# Shaping a nanobody against a SET domain protein

A proline on a strand of the target offers its rigid, nonpolar ring at the heart of this binding site, with loops and a helical stretch nearby. The target is a SET domain-containing protein from the Patescibacteria group, and the binder is a nanobody.

Target sequence: MLLVKTYLAPSMIEGIGVFAGQDIQNGTVTWKFSPGFDLSFSKEEVKAMPPLLQGFMKKYSVLSMVSGKYVLCSDDARFTNHSASPNLESVIVKGDAEKIARANRDIRKGEELTIDYRKIDKADAVSDKEYLKE

Starting nanobody: QVQLQESGGGLVQPGGSLRLSCAASGSALNANSIGWYRQDPGKGRELVALIHEDGTTNYAGSVKGRFTISRDNAKNTVYLEMSSLKPEDTAVYYCNAFLQGPFSDHEMFWGQGTQVTVSS

A model of the two together, with the target as the first chain:
Amino acid sequence: MLLVKTYLAPSMIEGIGVFAGQDIQNGTVTWKFSPGFDLSFSKEEVKAMPPLLQGFMKKYSVLSMVSGKYVLCSDDARFTNHSASPNLESVIVKGDAEKIARANRDIRKGEELTIDYRKIDKADAVSDKEYLKE
Amino acid sequence: QVQLQESGGGLVQPGGSLRLSCAASGSALNANSIGWYRQDPGKGRELVALIHEDGTTNYAGSVKGRFTISRDNAKNTVYLEMSSLKPEDTAVYYCNAFLQGPFSDHEMFWGQGTQVTVSS
Repeated sequence: MLLVKTYLAPSMIEGIGVFAGQDIQNGTVTWKFSPGFDLSFSKEEVKAMPPLLQGFMKKYSVLSMVSGKYVLCSDDARFTNHSASPNLESVIVKGDAEKIARANRDIRKGEELTIDYRKIDKADAVSDKEYLKE
Repeated sequence: QVQLQESGGGLVQPGGSLRLSCAASGSALNANSIGWYRQDPGKGRELVALIHEDGTTNYAGSVKGRFTISRDNAKNTVYLEMSSLKPEDTAVYYCNAFLQGPFSDHEMFWGQGTQVTVSS
């Protein structure tokens, strides 16, 4: 779940984005997987979903590099856009099933929060799609 | 029901200036952010400038330093000051109000658009 104040707004990157609702200091943990709130599905579970739900999972879930599961954020974090020069970084924490996100610099209130999808999603790590090259 | 009314478009020479106005009413008065989009024929709408409820602003890289978005709360009006206009800025400009609801719900209101043409 998101651990800082945020809001949604139209994005200069794509569609809707997540924006800082407060000043965020460098190194602040902004997102952590919250058991009982965020969702995690095996590849087999996703394949068993109805086609419409498989399409939703393709758009909004992350194929975790740590667990190999599809992780779905249950809050606004699922609207976080990609940047090749992001203000968030993903970090492996020893003993955690999933990576965390943290600020990689000071972030002012009103800045769009971005992360490098190539560092958090196994499918995006091998993609050469145009928006990933930003 | 008209909730956003744009004005100020027209024909201008390269290097010229225009000011677009967007008067908000009804549900648009509760918008969390108001923005200007532009659209070329046959293309999708591009967000060029955004002003949030707290007065913070965002700009597309293509217009940064040339366009300024501002708000007059007494008149419920958002302005887009456009300077150093280029032929590439030719488009229909749309005002948009973004309202965030509960549980990531949201709603957008659109104006009718105003034409900006930059041509010698």

All structures and binding outcomes here come from computation, not experiment. Numbering is sequential along each chain and follows no antibody scheme. Each trial alters the working design, the best nanobody so far.

## Around the target's proline

Binder Ser33, in CDR1, only grazes target Ala9 and Pro10. What does Ser33Tyr do?

Prediction: The variant is far inferior by the score and has no reliable pose. The tyrosine ring is probably too large for this spot.

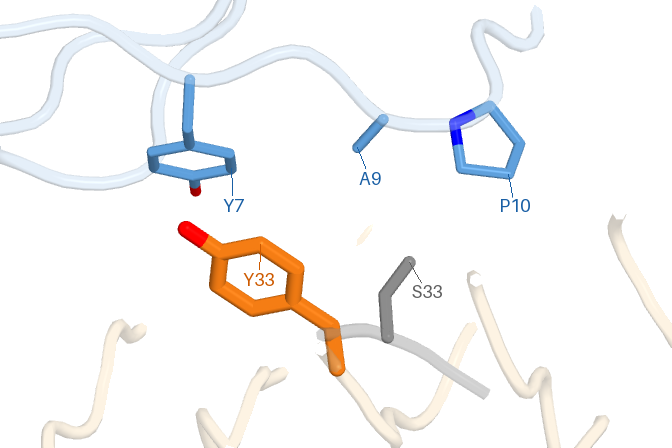
Ser33Tyr beside target Tyr7, Ala9 and Pro10, with the old side chain gray, the new one orange and the target's residues blue. These views use one predicted model apiece and draw its polar contacts as dashes; the discussion ignores those that don't recur across predictions.

Binder Asn58 touches target Met12, Asn96 grazes Pro10, Phe98 covers Leu8, Ala9, Pro10 and Ile16, and Ser104 hydrogen-bonds to Asp76. How do Asn58Ser, Asn96His, Phe98Tyr and Ser104Glu fare together?

Prediction: Predicted affinity is much lower, and the binder's placement is uncertain. Glutamate may repel target Asp76, though no single substitution can be blamed.

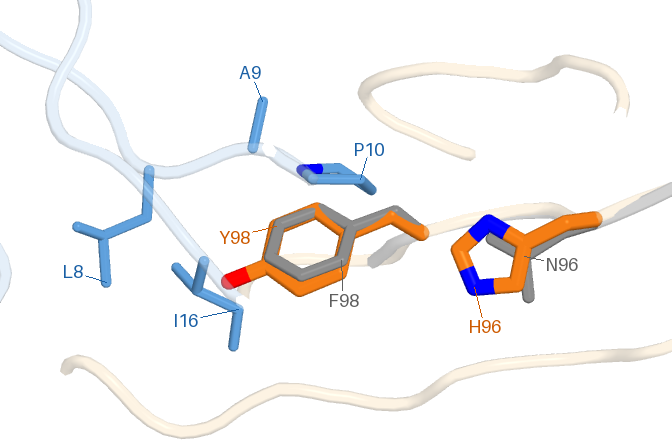
Phe98Tyr and Asn96His, overlaid on the earlier pose, near target Leu8, Ala9, Pro10 and Ile16.

What if Phe98Asp alone replaces the CDR3 ring that covers target Leu8 through Pro10 and Ile16?

Prediction: By the score, this is far inferior. No dependable complex emerges, plausibly because burying a charge against nonpolar groups is costly.

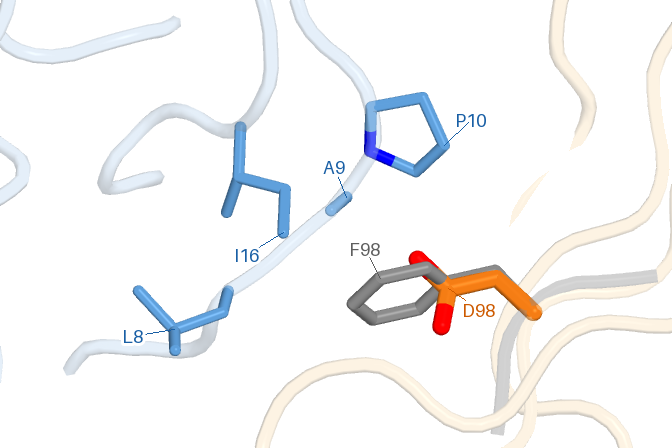
Phe98Asp with target Leu8, Ala9, Pro10 and Ile16.

## CDR2 and its neighboring loops

Binder His52 rests against target Tyr7 and Phe19, and Asn58 against target Met12. What follows from His52Phe with Asn58Phe?

Prediction: Predicted affinity is much lower, with no settled pose. Despite their nonpolar neighbors, one or both positions may need a smaller or more polar side chain.

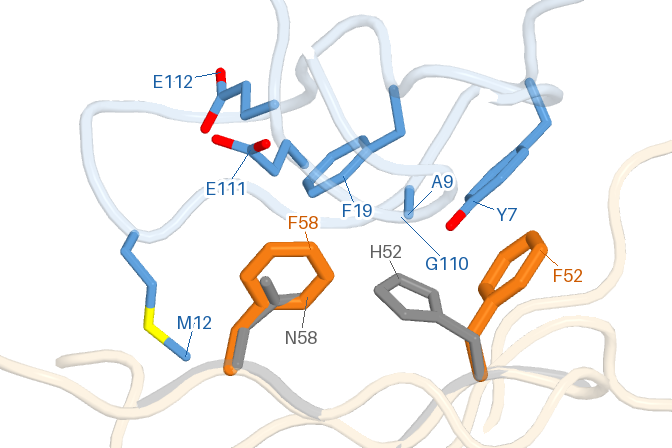
His52Phe and Asn58Phe, overlaid on the earlier pose, near target Tyr7, Met12, Phe19 and Gly110.

Binder Leu50 lies against target Pro10, which Ser33 and Asn96 only brush, while Ser104 bonds to target Asp76. What comes of Ser33Tyr, Leu50Asn, Asn96Asp and Ser104Gly?

Prediction: The combination is far inferior by the score and cannot be placed reliably. Ser33Tyr already does comparable harm alone, so this says little about the others.

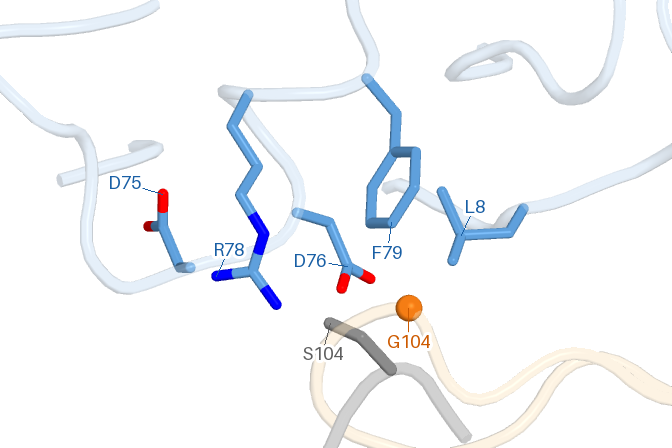
Ser104Gly, overlaid on the earlier pose, near target Asp76, Arg78 and Phe79.

Binder Asp54 forms a salt bridge with target Lys109. Suppose Asp54Ser joins Ser33Phe and Leu50Val, beside target Pro10, and Ser104Tyr, beside target Asp76. Which way does the design move?

Prediction: It moves to much lower predicted affinity, without a trustworthy pose. Crowding by the new rings and the loss of the salt bridge are both possible causes.

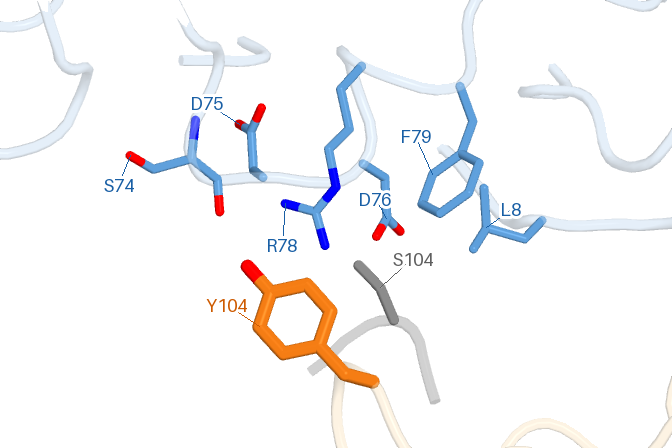
Ser104Tyr, overlaid on the earlier pose, near target Asp75, Asp76, Arg78 and Phe79.

## The patch around target Ala9 and Ile16

Binder Phe98 spans target Leu8 through Pro10 and Ile16. What happens with Phe98Leu, which keeps the position nonpolar?

Prediction: Leucine is far inferior by the score, and the pose is unresolved. Nonpolar character alone seems insufficient, and the broad, flat ring probably matters.

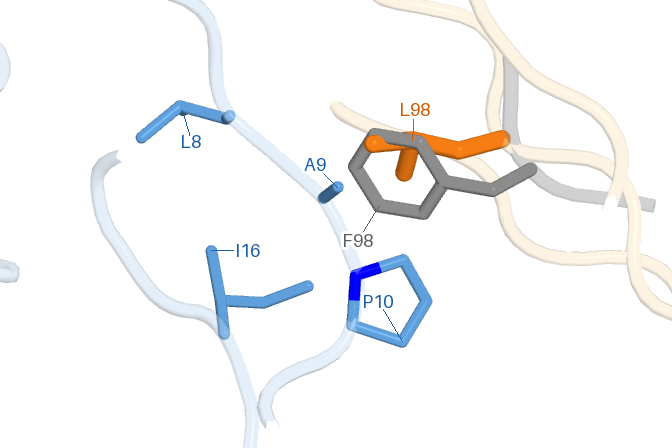
Phe98Leu with target Leu8, Ala9, Pro10 and Ile16.

Binder Ser33 skims target Ala9 and Pro10, and His106 leans on target Ile16. What is the effect of Ser33Thr with His106Tyr?

Prediction: Predicted affinity is higher, and both enter the working design. Thr33 packs against target Ala9, and Tyr106 keeps the Ile16 contact. Binder Asn32 gains a hydrogen bond to the target's Leu8 backbone, and Leu50 reaches target Met12. Threonine's extra methyl may fill a small gap, but either substitution could drive the gain.

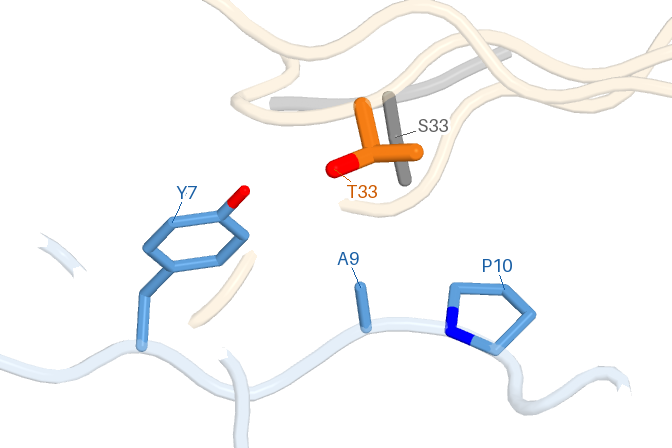
Ser33Thr with target Tyr7, Ala9 and Pro10.

## Polar contacts and the core they surround

Binder His52 touches target Tyr7 and Phe19, Asp54 pairs with Lys109, and Asn58 now bonds to the Gly110 backbone. Binder Gln100 hydrogen-bonds to target Asp76 and the Leu8 backbone. How do His52Val, Asp54Ala, Asn58Asp and Gln100Ile compare?

Prediction: They are far inferior by the score, leaving the pose in doubt. Removing several polar groups at once probably costs bonds that orient the binder.

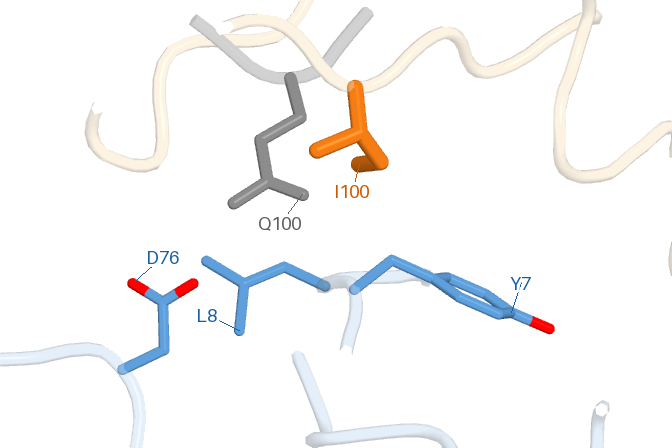
Gln100Ile with target Tyr7, Leu8 and Asp76.

Binder Leu50 and Phe98 both press on target Pro10, Asn96 grazes it, and Ser104 bonds to target Asp76. What about Leu50Phe, Asn96Leu, Phe98Ile and Ser104Asn?

Prediction: Much lower predicted affinity results, with no clear binding arrangement. Losing the Phe98 ring is a likely contributor, given the single substitutions there.

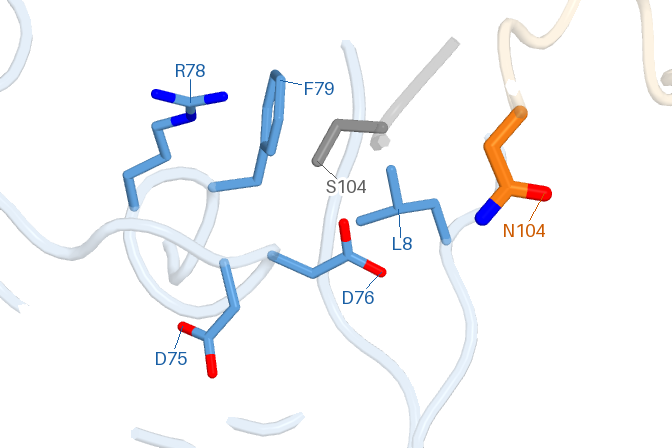
Ser104Asn, overlaid on the earlier pose, near target Asp76, Arg78 and Phe79.

Binder Asn32 and Asn58 bond to the target backbone at Leu8 and Gly110, while Thr33 and Tyr106 touch target Ala9 and Ile16, respectively. Where do Asn32Val, Thr33Ser, Asn58Lys and Tyr106Asn lead?

Prediction: This set is far inferior by the score and yields no convincing pose. It may give up too much packing and hydrogen bonding together.

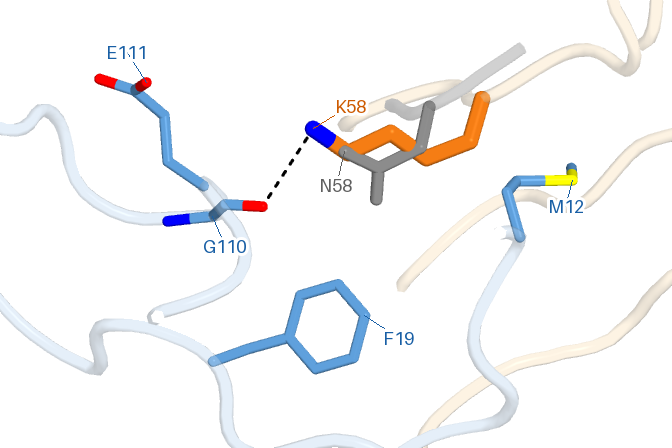
Asn58Lys with target Met12, Phe19, Gly110 and Glu111.

## The CDR2 and CDR3 flanks

Binder Asn58 hydrogen-bonds to the backbone of target Gly110. What does Asn58His change?

Prediction: Histidine is superior by the score and joins the working design. It keeps that bond and adds packing against target Met12 and Phe19, while binder Thr33 gains contact with target Pro10. A compact polar ring apparently serves both bonding and packing.

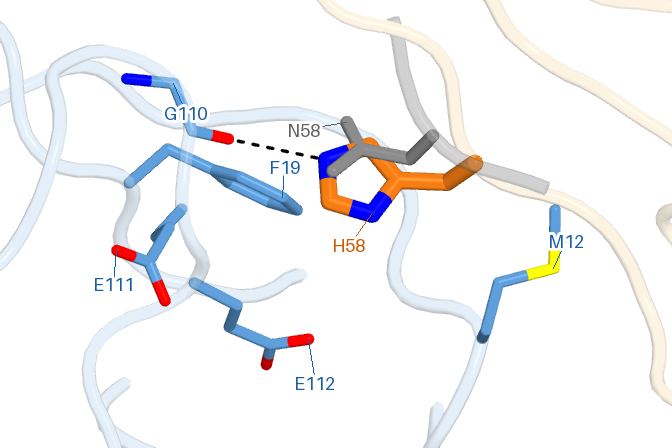
Asn58His with target Met12, Phe19 and Gly110.

Binder Ser104 bonds to target Asp76 and now also touches Phe79. How does Ser104Arg fare beside these helical residues?

Prediction: Predicted affinity is much lower. Arginine bonds to the target's Ser74 backbone and lies against Asp75, but loses the Asp76 bond and sits near positively charged Arg78. Binder Tyr106 also loses contact with target Ile16. Repulsion and lost contacts probably outweigh the new ones.

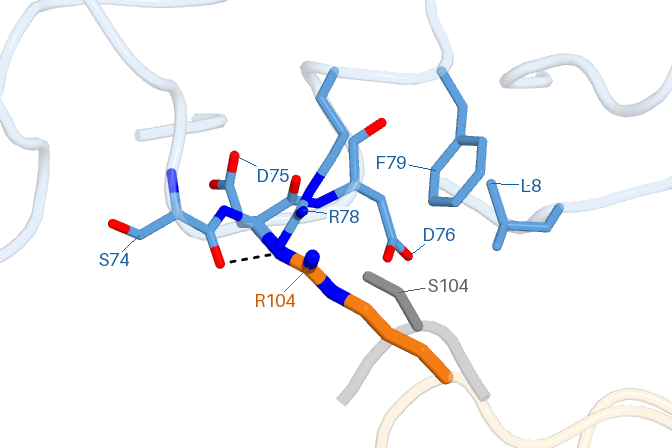
Ser104Arg with target Ser74, Asp75, Asp76 and Arg78.

Binder His52 meets the rings of target Tyr7 and Phe19. What does His52Trp bring?

Prediction: The score marks it far inferior, and no reliable pose forms. Tryptophan's double ring may exceed the available space.

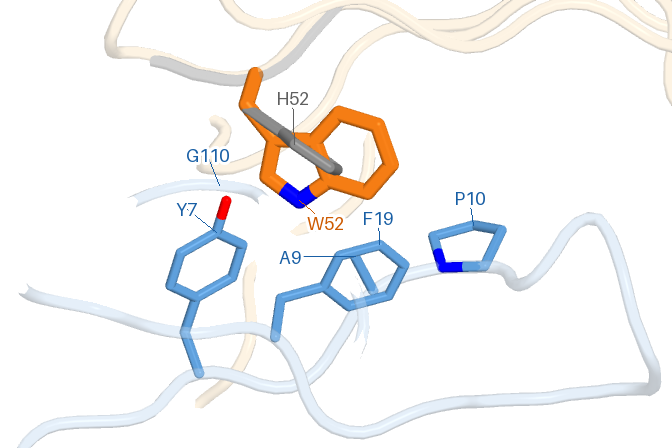
His52Trp, overlaid on the earlier pose, near target Tyr7, Pro10 and Phe19.

Binder Asp54 rests on target Lys109, Phe98 and Tyr106 share target Ile16, and Phe103 brushes target Arg78. What results from Asp54Gly, Phe98Val, Phe103Leu and Tyr106Trp?

Prediction: Predicted affinity is far lower, and the placement is unclear. The missing Phe98 ring is again a suspect, though this trial does not isolate it.

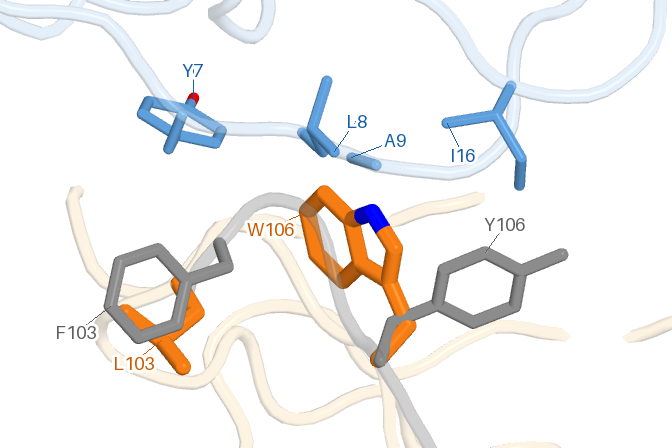
Phe103Leu and Tyr106Trp, overlaid on the earlier pose, with target Tyr7, Leu8, Ala9 and Ile16.

Binder Leu50 contacts target Pro10 and Met12, Asp54 touches Lys109, and Thr56 touches Gly110, while binder Asp105 has no steady target partner. What do Leu50Met, Asp54Ser, Thr56Ile and Asp105Glu do together?

Prediction: Predicted affinity is higher, and all are kept. Met50 lies against target Ala9, Pro10 and Phe19, and Ile56 against target Lys109 and Gly110. Ser54 only grazes that lysine, and Glu105 makes no steady target contact.

Binder Ser104 gains a bond to the target's Asp76 backbone, and Tyr106 reaches target Phe79. In exchange, binder Asn32, Thr33 and His52 lose their respective contacts with target Leu8, Ala9 and Phe19. Improved nonpolar packing by CDR2 may explain the gain, but the credit belongs to the group.

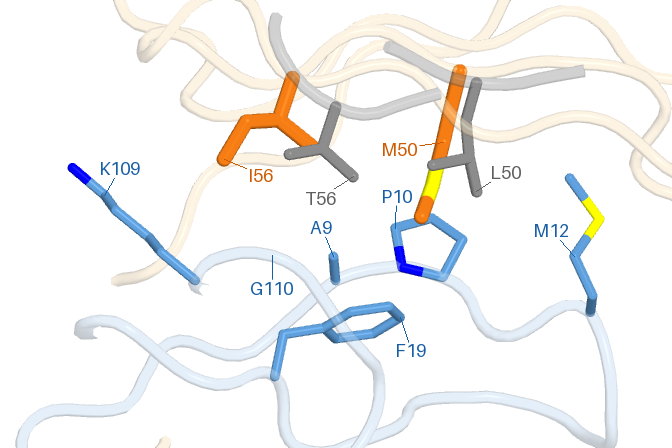
Leu50Met and Thr56Ile with target Ala9, Pro10, Phe19, Lys109 and Gly110.

## The whole interface

The best design overall carries Ser33Thr, Leu50Met, Asp54Ser, Thr56Ile, Asn58His, Asp105Glu and His106Tyr. It is far superior to the start by the score, and its interface is predicted with moderate confidence.

Final nanobody: QVQLQESGGGLVQPGGSLRLSCAASGSALNANTIGWYRQDPGKGRELVAMIHESGITHYAGSVKGRFTISRDNAKNTVYLEMSSLKPEDTAVYYCNAFLQGPFSEYEMFWGQGTQVTVSS

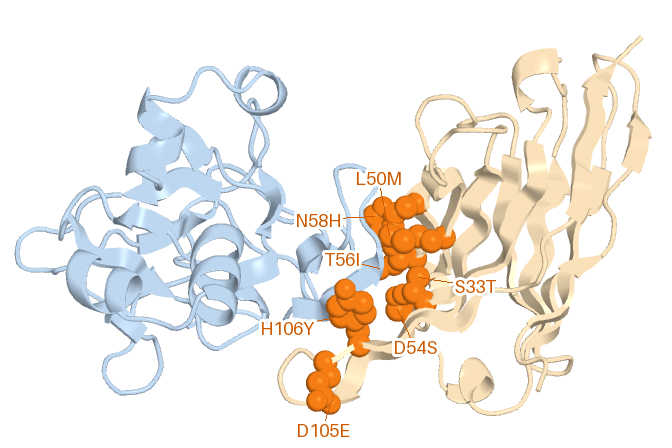
The final complex, with the target pale blue, the binder pale orange and side chains that differ from the start as orange spheres.

The predictions favor a nonpolar cover over target Pro10 and its neighbors: phenylalanine at binder position 98, a small threonine at 33, framework Leu47 and a flexible methionine at 50. Around it, they favor compact histidines at 52 and 58, facing target Tyr7 and Phe19, with His58 also bonding to the target's Gly110 backbone. Binder Gln100 and a small, polar Ser104 supply hydrogen bonds to target Asp76. Binder Ile56 and Tyr106 extend the packing, although, like Thr33 and Met50, they are supported only in combination. The salt bridge to target Lys109 appears dispensable in the final setting.

The predictions disfavor trading the binder's Phe98 ring for a charged or aliphatic side chain, placing bulky rings at 33 or 52, and putting a long, positive side chain at 104 beside target Arg78.